How can a small helical protein grip a surface that mixes exposed proline and aromatic rings with acidic side chains and bare backbone? The rings invite nonpolar cover, but any polar group buried along the way needs a partner to replace the water it loses. That is the problem posed by this site on a DUF985 domain-containing protein from Actinomycetes.

Target sequence: MTKDQAALPEWAQPLGLTPHPEGGWYAETWRSELILPAASLPGYDGDRAAGTAIYFVLLPGEESAWHTVRGAEMWLFHRGAPVELDLGGDGAVPIGVGPTGIEHTETIVVGPDIAAGHRPQALVPPGHWQRARAVGTEAALVSCVVVPGFDFADFRLA

Starting minibinder, 64 residues: NRERYRNMTRYQIEQKMRMLELAMKYLLRKMAESPDGYDERLERQYRNAVEVYDELMEILEEMQ

Computed backbone of the complex, before any changes:
């Protein structure tokens, strides 16, 4: 465990997290040994693992910036603060950024309180814009599963 | 000290290094956008990214 892990809550320090390009902290926990050949993956530039999973942590005040992933991405809540996940459509730019600055995005609260309308899991469709933030004063821990599995070539920041 | 990366393939190491490079660029931009051009939390994240990148580069060189 490096000294710089001390910025994370004590419970997160053993997870091997490193900074994510979108913001927050992540560690890949699973990469499928089943490989999907490029010939079966329209729109992909090569083979992919069948799926990948990460732990993803947002500290209070951190955001996952607007980004897309080519594959579908499932967010799964584990502990801490609920996460507000905004979807921004599948266009060239996220919905909610227009000439007048007024557009609507769908917001899903990924969290444990089903009675309050939280969803413990949420799906981002392939190629859709997404951003997120932890709500409140605690760090949030989720898993994110990407199918077909994640490759850097599939990732785009706004 | 390197045991958390011991099971990674060359492909996985290279992918993570590309991710760290982009994360470093993001963090520098966020620091420049901060009111004082500095943010202690962002600086610590940046230093973590550099440290991990250097560790992975050494591992990758040993695979050659």
């Amino acid at each position: 465990m490096t000294k710089d892990q001390a910025a994370l809550p004590e419970w997160a320090q053993p997870l091997g997290l490193t900074p994510h390009p979108e913001g927050g902290w992540y560690a890949e926990t699973w990469r499928s040994e089943l490989i999907l050949p490029a010939a079966s993956l329209p729109g992909y530039d090569g083979d992919r693992a069948a799926g990948t999973a990460i732990y993803f942590v947002l500290l209070p005040g951190e955001e996952s910036a607007w980004h897309t992933v080519r594959g579908a991405e499932m967010w799964l809540f584990h502990r801490g603060a609920p996460v507000e996940l905004d979807l921004g459509g599948d266009g060239a730019v996220p919905i909610g950024v227009g000439p007048t600055g007024i557009e609507h995005t769908e917001t899903i609260v990924v969290g444990p309180d089903i009675a309050a309308g939280h969803r413990p899991q949420a799906l981002v469709p392939p190629g859709h814009w997404q951003r997120a933030r932890a709500v409140g004063t605690e760090a949030a821990l989720v898993s994110c599963v990407v199918v077909p599995g994640f490759d850097f070539a599939d990732f785009r920041l706004a | 000290n390197r045991e958390r990366y011991r099971n990674m393939t060359r492909y996985q190491i290279e992918q993570k290094m590309r991710m760290l490079e982009l994360a470093m660029k993001y963090l520098l931009r966020k620091m420049a956008e901060s009111p004082d051009g500095y943010d202690e939390r962002l600086e610590r994240q940046y230093r973590n990214a550099v440290e991990v990148y250097d560790e992975l580069m050494e591992i990758l060189e040993e695979m050659q």

The binder meets the target mainly through its second and third helices. Each candidate mutates the current lead, which at first is the starting design, and is compared with it. Every structure and binding verdict here comes from computation, not from experiment.

## Candidate 1

What does N48V do in the binder's third helix?

Prediction: It is predicted to improve binding and becomes the current lead. Asn48 hydrogen-bonds to target Thr2 and rests against Pro19 and Trp25. Valine gives up the bond but keeps both ring contacts, which suggests that a nonpolar side chain suits this spot better than an amide.

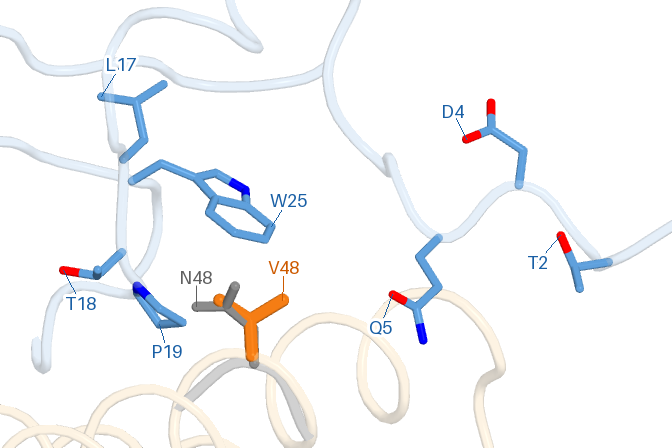
N48V near target Thr2, Pro19 and Trp25, with the old side chain gray, the new one orange and target residues blue. Each close-up shows one of several predicted models, with close polar atoms joined by dashes; the text follows the consensus of the predictions, so the two can differ.

## Candidate 2

How do two tyrosines, Q15Y/K16Y, fare in the second helix?

Prediction: The pair is predicted to impair binding severely. In the lead, Gln15 hydrogen-bonds to the backbone of target Phe152, and Lys16 to target Thr18. The variant has no reliable placement, perhaps because bulky rings cannot reproduce those bonds.

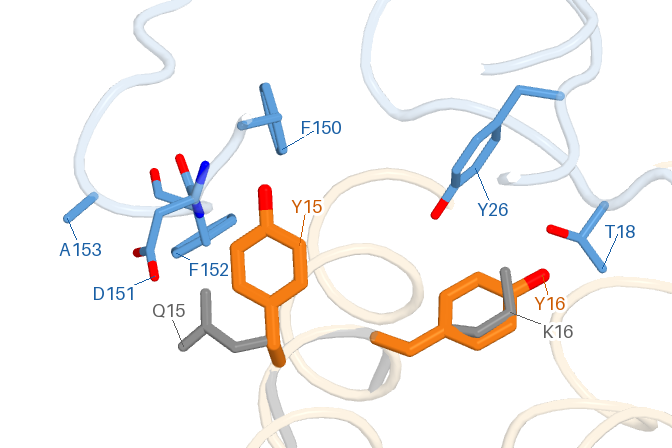
Q15Y/K16Y laid onto the lead's pose, near target Thr18 and Phe152.

## Candidate 3

What follows from N7R/R18D, in a loop and the second helix?

Prediction: Binding is predicted to stay about the same, so the lead stands. Binder position 7 has no lasting target contact with either residue. Asp18 lies against target Phe152 as Arg18 does, so this contact seems indifferent to the sign of the charge.

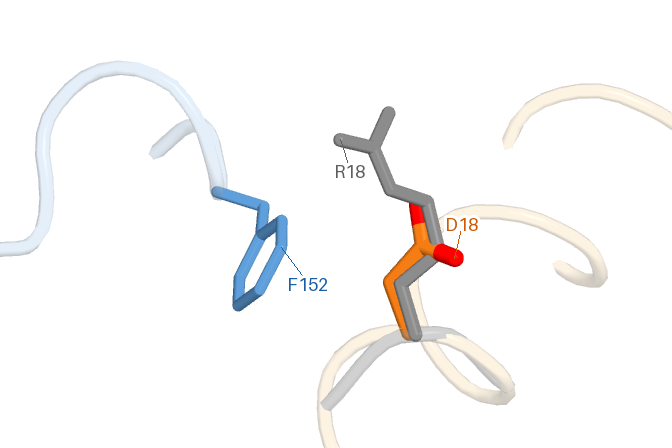
R18D beside target Phe152.

## Candidate 4

How does the second helix respond to A23D/L27V?

Prediction: These mutations are predicted to impair binding greatly. Binder Ala23 nestles against target Pro19 and Pro21, while Leu27 only grazes Pro19. The variant's position is uncertain, but forcing a carboxylate against nonpolar rings is a plausible cause.

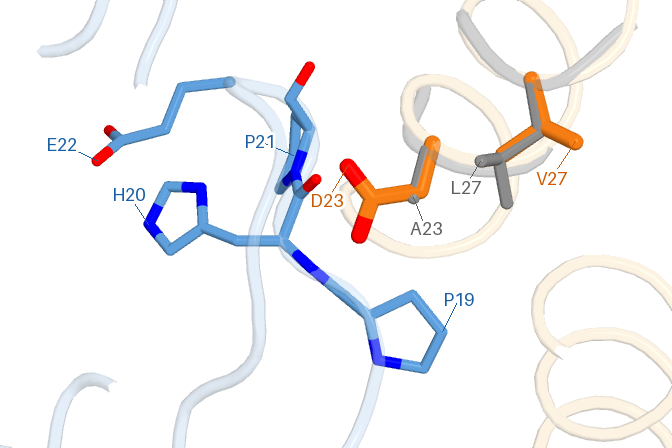
A23D/L27V laid onto the lead's pose, near target Pro19 and Pro21.

## Candidate 5

What happens with the aromatic pair L22F/Q45W?

Prediction: The change is predicted to impair binding sharply. Binder Leu22 fits among target Pro21, Phe152, Phe155 and Leu157, whereas Phe22 reaches only Phe152. Trp45 touches more of the target than Gln45 but loses the hydrogen bond to the Gly24 backbone. Binder Ala23 and Ala49 also leave target Pro19, as though the larger rings disturb the fit.

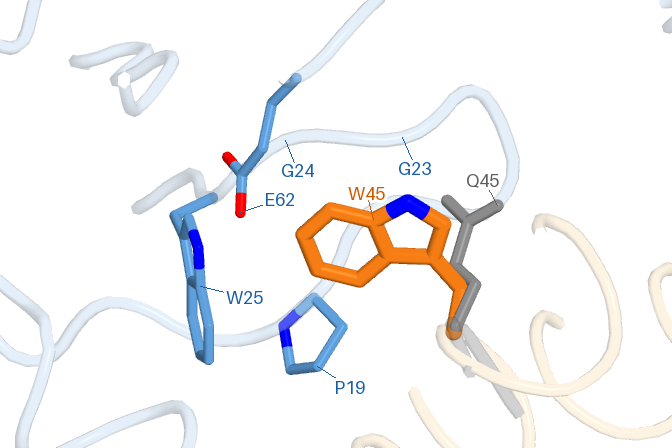
Q45W near target Pro19, Gly24 and Trp25, with the old binder laid onto the new pose.

## Candidate 6

What if Y11K/Y26S replaces two tyrosines of the second helix?

Prediction: Doing so is predicted to impair binding heavily. Binder Tyr11 hydrogen-bonds to target Asp151, and binder Tyr26 lies against target Gly23. Lysine could in principle pair with the aspartate, but no dependable complex emerges, and either mutation could be responsible.

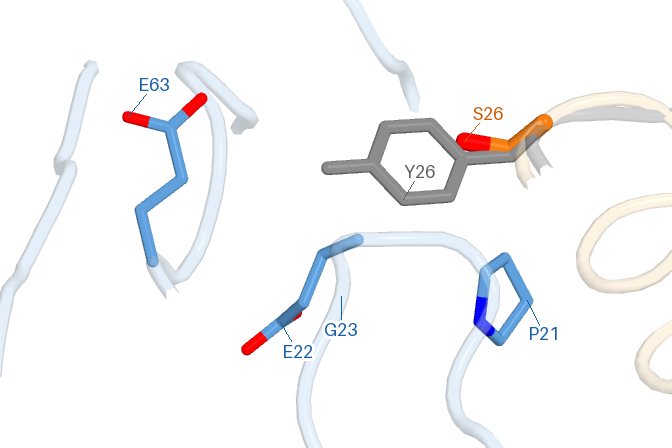
Y26S laid onto the lead's pose, near target Pro21 and Gly23.

## Candidate 7

How does R41N/V48F affect the third helix?

Prediction: It is predicted to impair binding by a wide margin. Asn41 loses the hydrogen bond from Arg41 to the backbone of target Pro60. Phe48 adds target Asp4 and Thr18 to valine's contacts, but binder Gln45 loses its hold on target Pro19 and Gly24. The new contacts apparently cannot repay those losses.

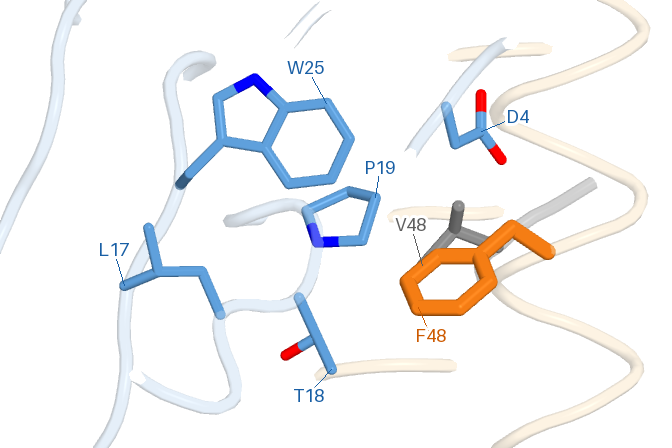
V48F among target Asp4, Thr18, Pro19 and Trp25.

## Candidate 8

What does Q15K/R18M bring to the second helix?

Prediction: The pair is predicted to impair binding. Lys15 trades glutamine's hydrogen bond to the target Phe152 backbone for a salt bridge with Asp151, while Met18 still touches Phe152. Binder Arg47 gains a salt bridge with target Asp4, but binder Leu22 loses target Leu157. Exposed charge pairs may be a poor exchange for the original fit.

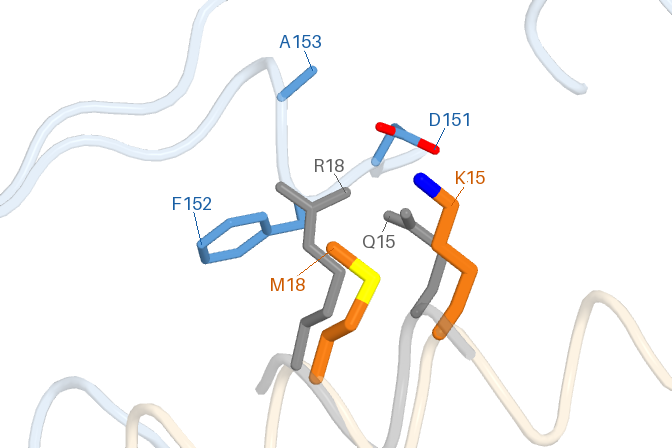
Q15K/R18M beside target Asp151 and Phe152.

## Candidate 9

What comes of K16E/R41H/A49N, spanning both interface helices?

Prediction: Together they are predicted to impair binding drastically, leaving no trustworthy pose. They alter the binder's hydrogen-bond partners for target Thr18 and the Pro60 backbone, and put a polar amide where Ala49 meets target Pro19. Any of these could be costly.

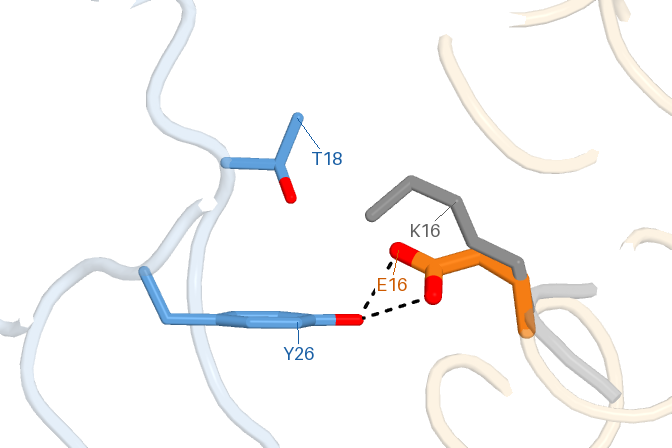
K16E near target Thr18 and Tyr26.

## Candidate 10

Where does Y11R/Q15M leave the second helix?

Prediction: This candidate is predicted to impair binding greatly. Arg11 finds no stable partner in place of Tyr11's bond to target Asp151. Met15 cannot make glutamine's bond to the Phe152 backbone and only brushes target Arg31. Binder Met19 and Leu22 lose target Phe152 and Leu157 respectively, suggesting that the polar links help seat the nonpolar center.

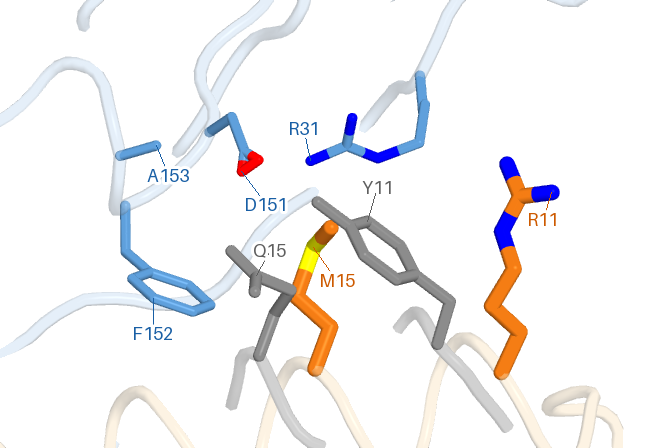
Y11R/Q15M near target Arg31, Asp151 and Phe152.

## Candidate 11

What is the effect of E55D in the third helix?

Prediction: Binding is predicted to remain essentially unchanged, and the mutation is not kept. It shortens the side chain while preserving the charge, and neither form makes steady contact with the target.

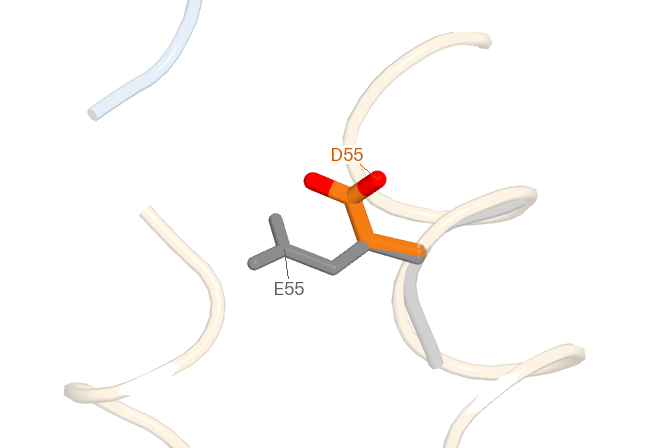
E55D, with no target residue close enough to be drawn.

## Candidate 12

What does Y26K do in the binder's second helix?

Prediction: On this lead, it is predicted to impair binding severely. Lysine replaces the flat ring lying against target Gly23, and the variant cannot be placed with confidence. The ring may help steady this particular arrangement.

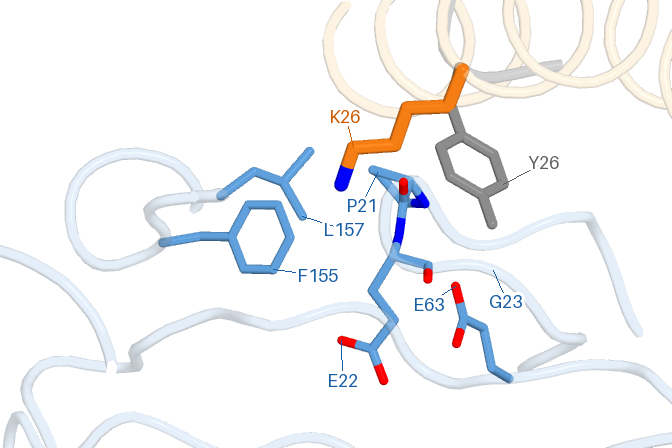
Y26K laid onto the lead's pose, near target Pro21, Gly23 and Leu157.

## Candidate 13

How does R4V/M19F/Y26H fare across the first two helices?

Prediction: The trio is predicted to impair binding greatly. In the lead, Arg4 touches target Gly16, binder Tyr26 touches target Gly23, and Met19 threads among target His20, Pro21, Phe150 and Phe152. A rigid ring may not fit where methionine bends, though with no reliable pose and other mutations present, the cause remains open.

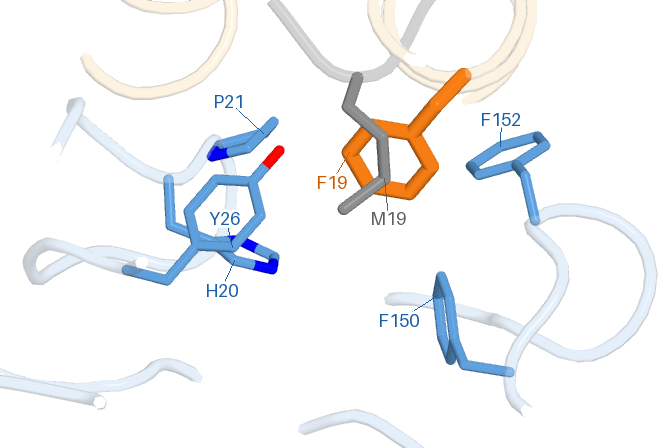
M19F among target His20, Pro21, Phe150 and Phe152.

## Candidate 14

What results from R10K/R18D/Q45K in the second and third helices?

Prediction: This set is predicted to improve binding, and all three mutations join the current lead. Lys45 keeps glutamine's contacts with target Pro19, Trp25 and the Gly24 backbone, and adds a salt bridge to Glu62. Binder position 10 stays off the target, and Asp18 still meets target Phe152. Elsewhere, binder Gln12 engages target Glu28 and Arg31, while binder Tyr26 leaves target Gly23. The salt bridge is an appealing explanation, but Q45K is never tested alone.

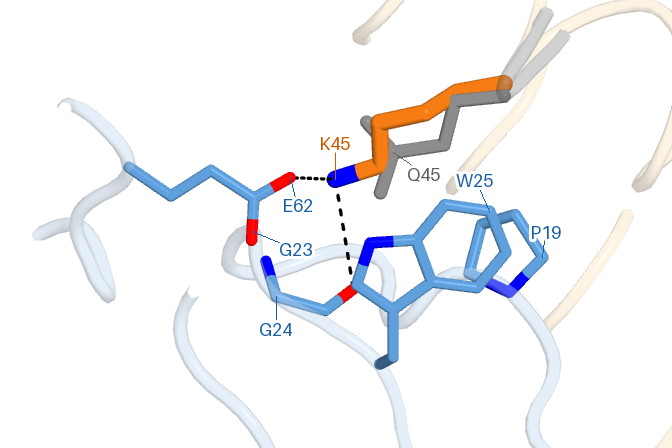
Q45K near target Pro19, Gly24, Trp25 and Glu62.

## Candidate 15

How does this lead respond to Y26K/M31I in the second helix?

Prediction: The pair is predicted to improve binding and is carried forward. Binder Tyr26 now only skims target Pro21 and Ala65, whereas Lys26 rests against target Leu157. Binder position 31 makes no steady contact either way. The contrast with candidate 12 may arise because the tyrosine has already lost its Gly23 contact, or because Ile31 helps indirectly.

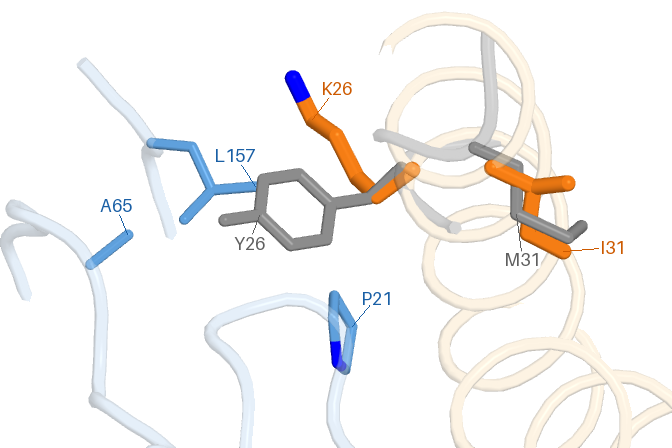
Y26K/M31I, with target Pro21, Ala65 and Leu157.

## Candidate 16

What happens when K16I/V48T alters both interface helices?

Prediction: The combination is predicted to impair binding sharply, with no credible placement. Isoleucine cannot make Lys16's hydrogen bond to target Thr18. Threonine resembles Val48 in shape but brings a hydroxyl to a spot bordered by target Asp4, Pro19 and Trp25. Either change could account for the result.

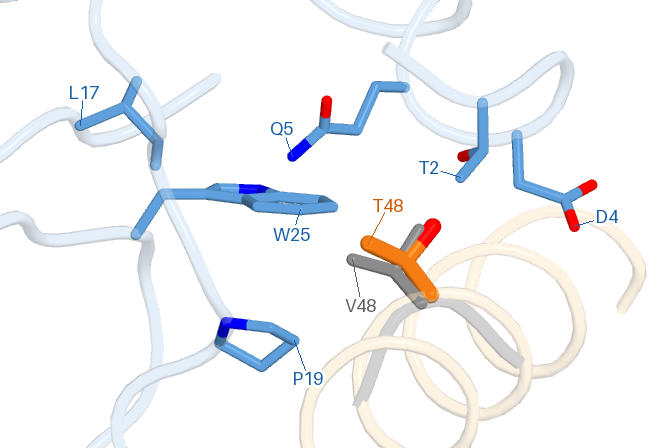
V48T laid onto the lead's pose, near target Asp4, Pro19 and Trp25.

## Candidate 17

What does the more hydrophobic set Y11F/Q12M/A49L do?

Prediction: It is predicted to impair binding heavily. Phe11 lacks the hydroxyl that bonds to target Asp151, Met12 lacks the amide that bonds to target Glu28, and Leu49 adds bulk where alanine meets target Pro19. The pose is unresolved, so lost bonds and crowding are both only possible explanations.

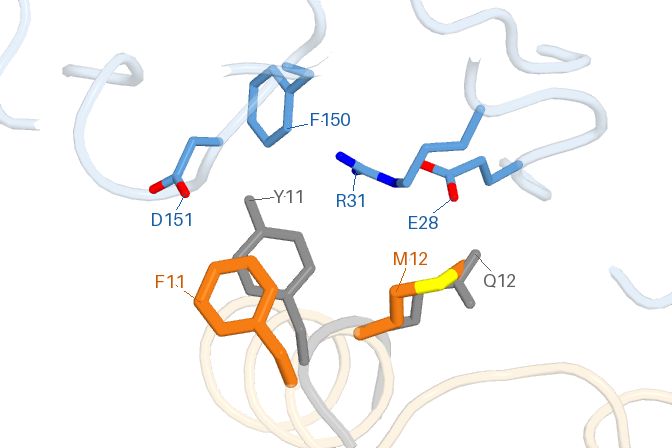
Y11F/Q12M laid onto the lead's pose, near target Glu28, Arg31 and Asp151.

## Candidate 18

How do the conservative mutations A23V/K45R fare?

Prediction: They are predicted to impair binding greatly. Val23 adds target His20 to alanine's proline contacts. Arg45 keeps the links to target Gly24, Trp25 and Glu62 but loses Pro19. Binder Leu22 also parts from target Phe155, and binder Gln12 from target Arg31, hinting that even modest extra bulk shifts the helices.

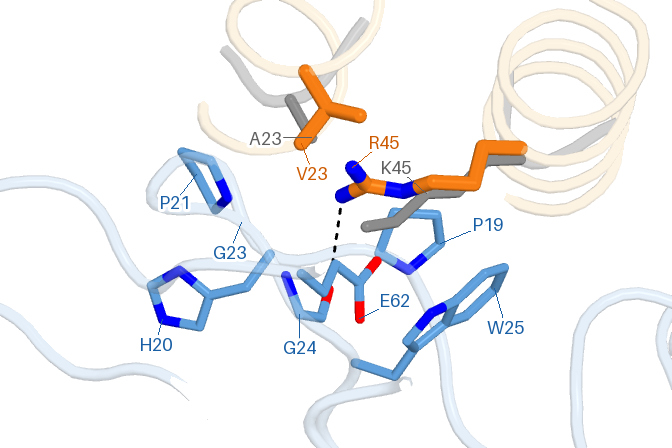
A23V/K45R near target Pro19, His20, Pro21, Trp25 and Glu62.

## What the predictions favor

The best design is candidate 15, carrying R10K/R18D/Y26K/M31I/Q45K/N48V. It is predicted to bind far better than the start, with a confidently modelled interface.

Final sequence: NRERYRNMTKYQIEQKMDMLELAMKKLLRKIAESPDGYDERLERKYRVAVEVYDELMEILEEMQ

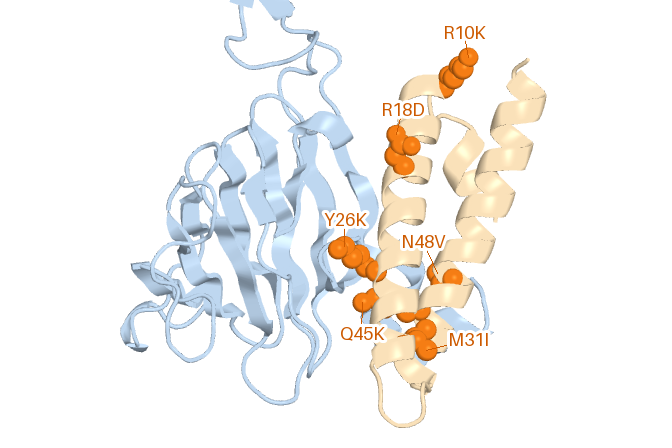
The whole final complex, with the target pale blue, the binder pale orange and side chains that differ from the start as orange spheres.

The predictions favor a closely fitted nonpolar center. The binder's flexible Met19 and aliphatic Leu22 cover the target's Pro21 and nearby phenylalanines. Small alanines at binder positions 23 and 49 sit against target Pro19, and compact Val48 covers Pro19 and Trp25.

Around that center, they favor polar side chains with the right reach. Binder Tyr11, Gln12 and Lys16 bond to target Asp151, Glu28 and Thr18, respectively. Binder Gln15 and Arg41 bond to the target backbone at Phe152 and Pro60, and binder Lys45 links the target's Gly24 backbone and Glu62. Binder positions 7, 18 and 55 appear more tolerant, while the value of Lys26 depends on the surrounding design.

Most of these preferences are inferred from combined mutations. Taken together, they argue against enlarging the central side chains, placing polar groups against the target's prolines, or giving up the surrounding hydrogen bonds for extra bulk or a new charge pair.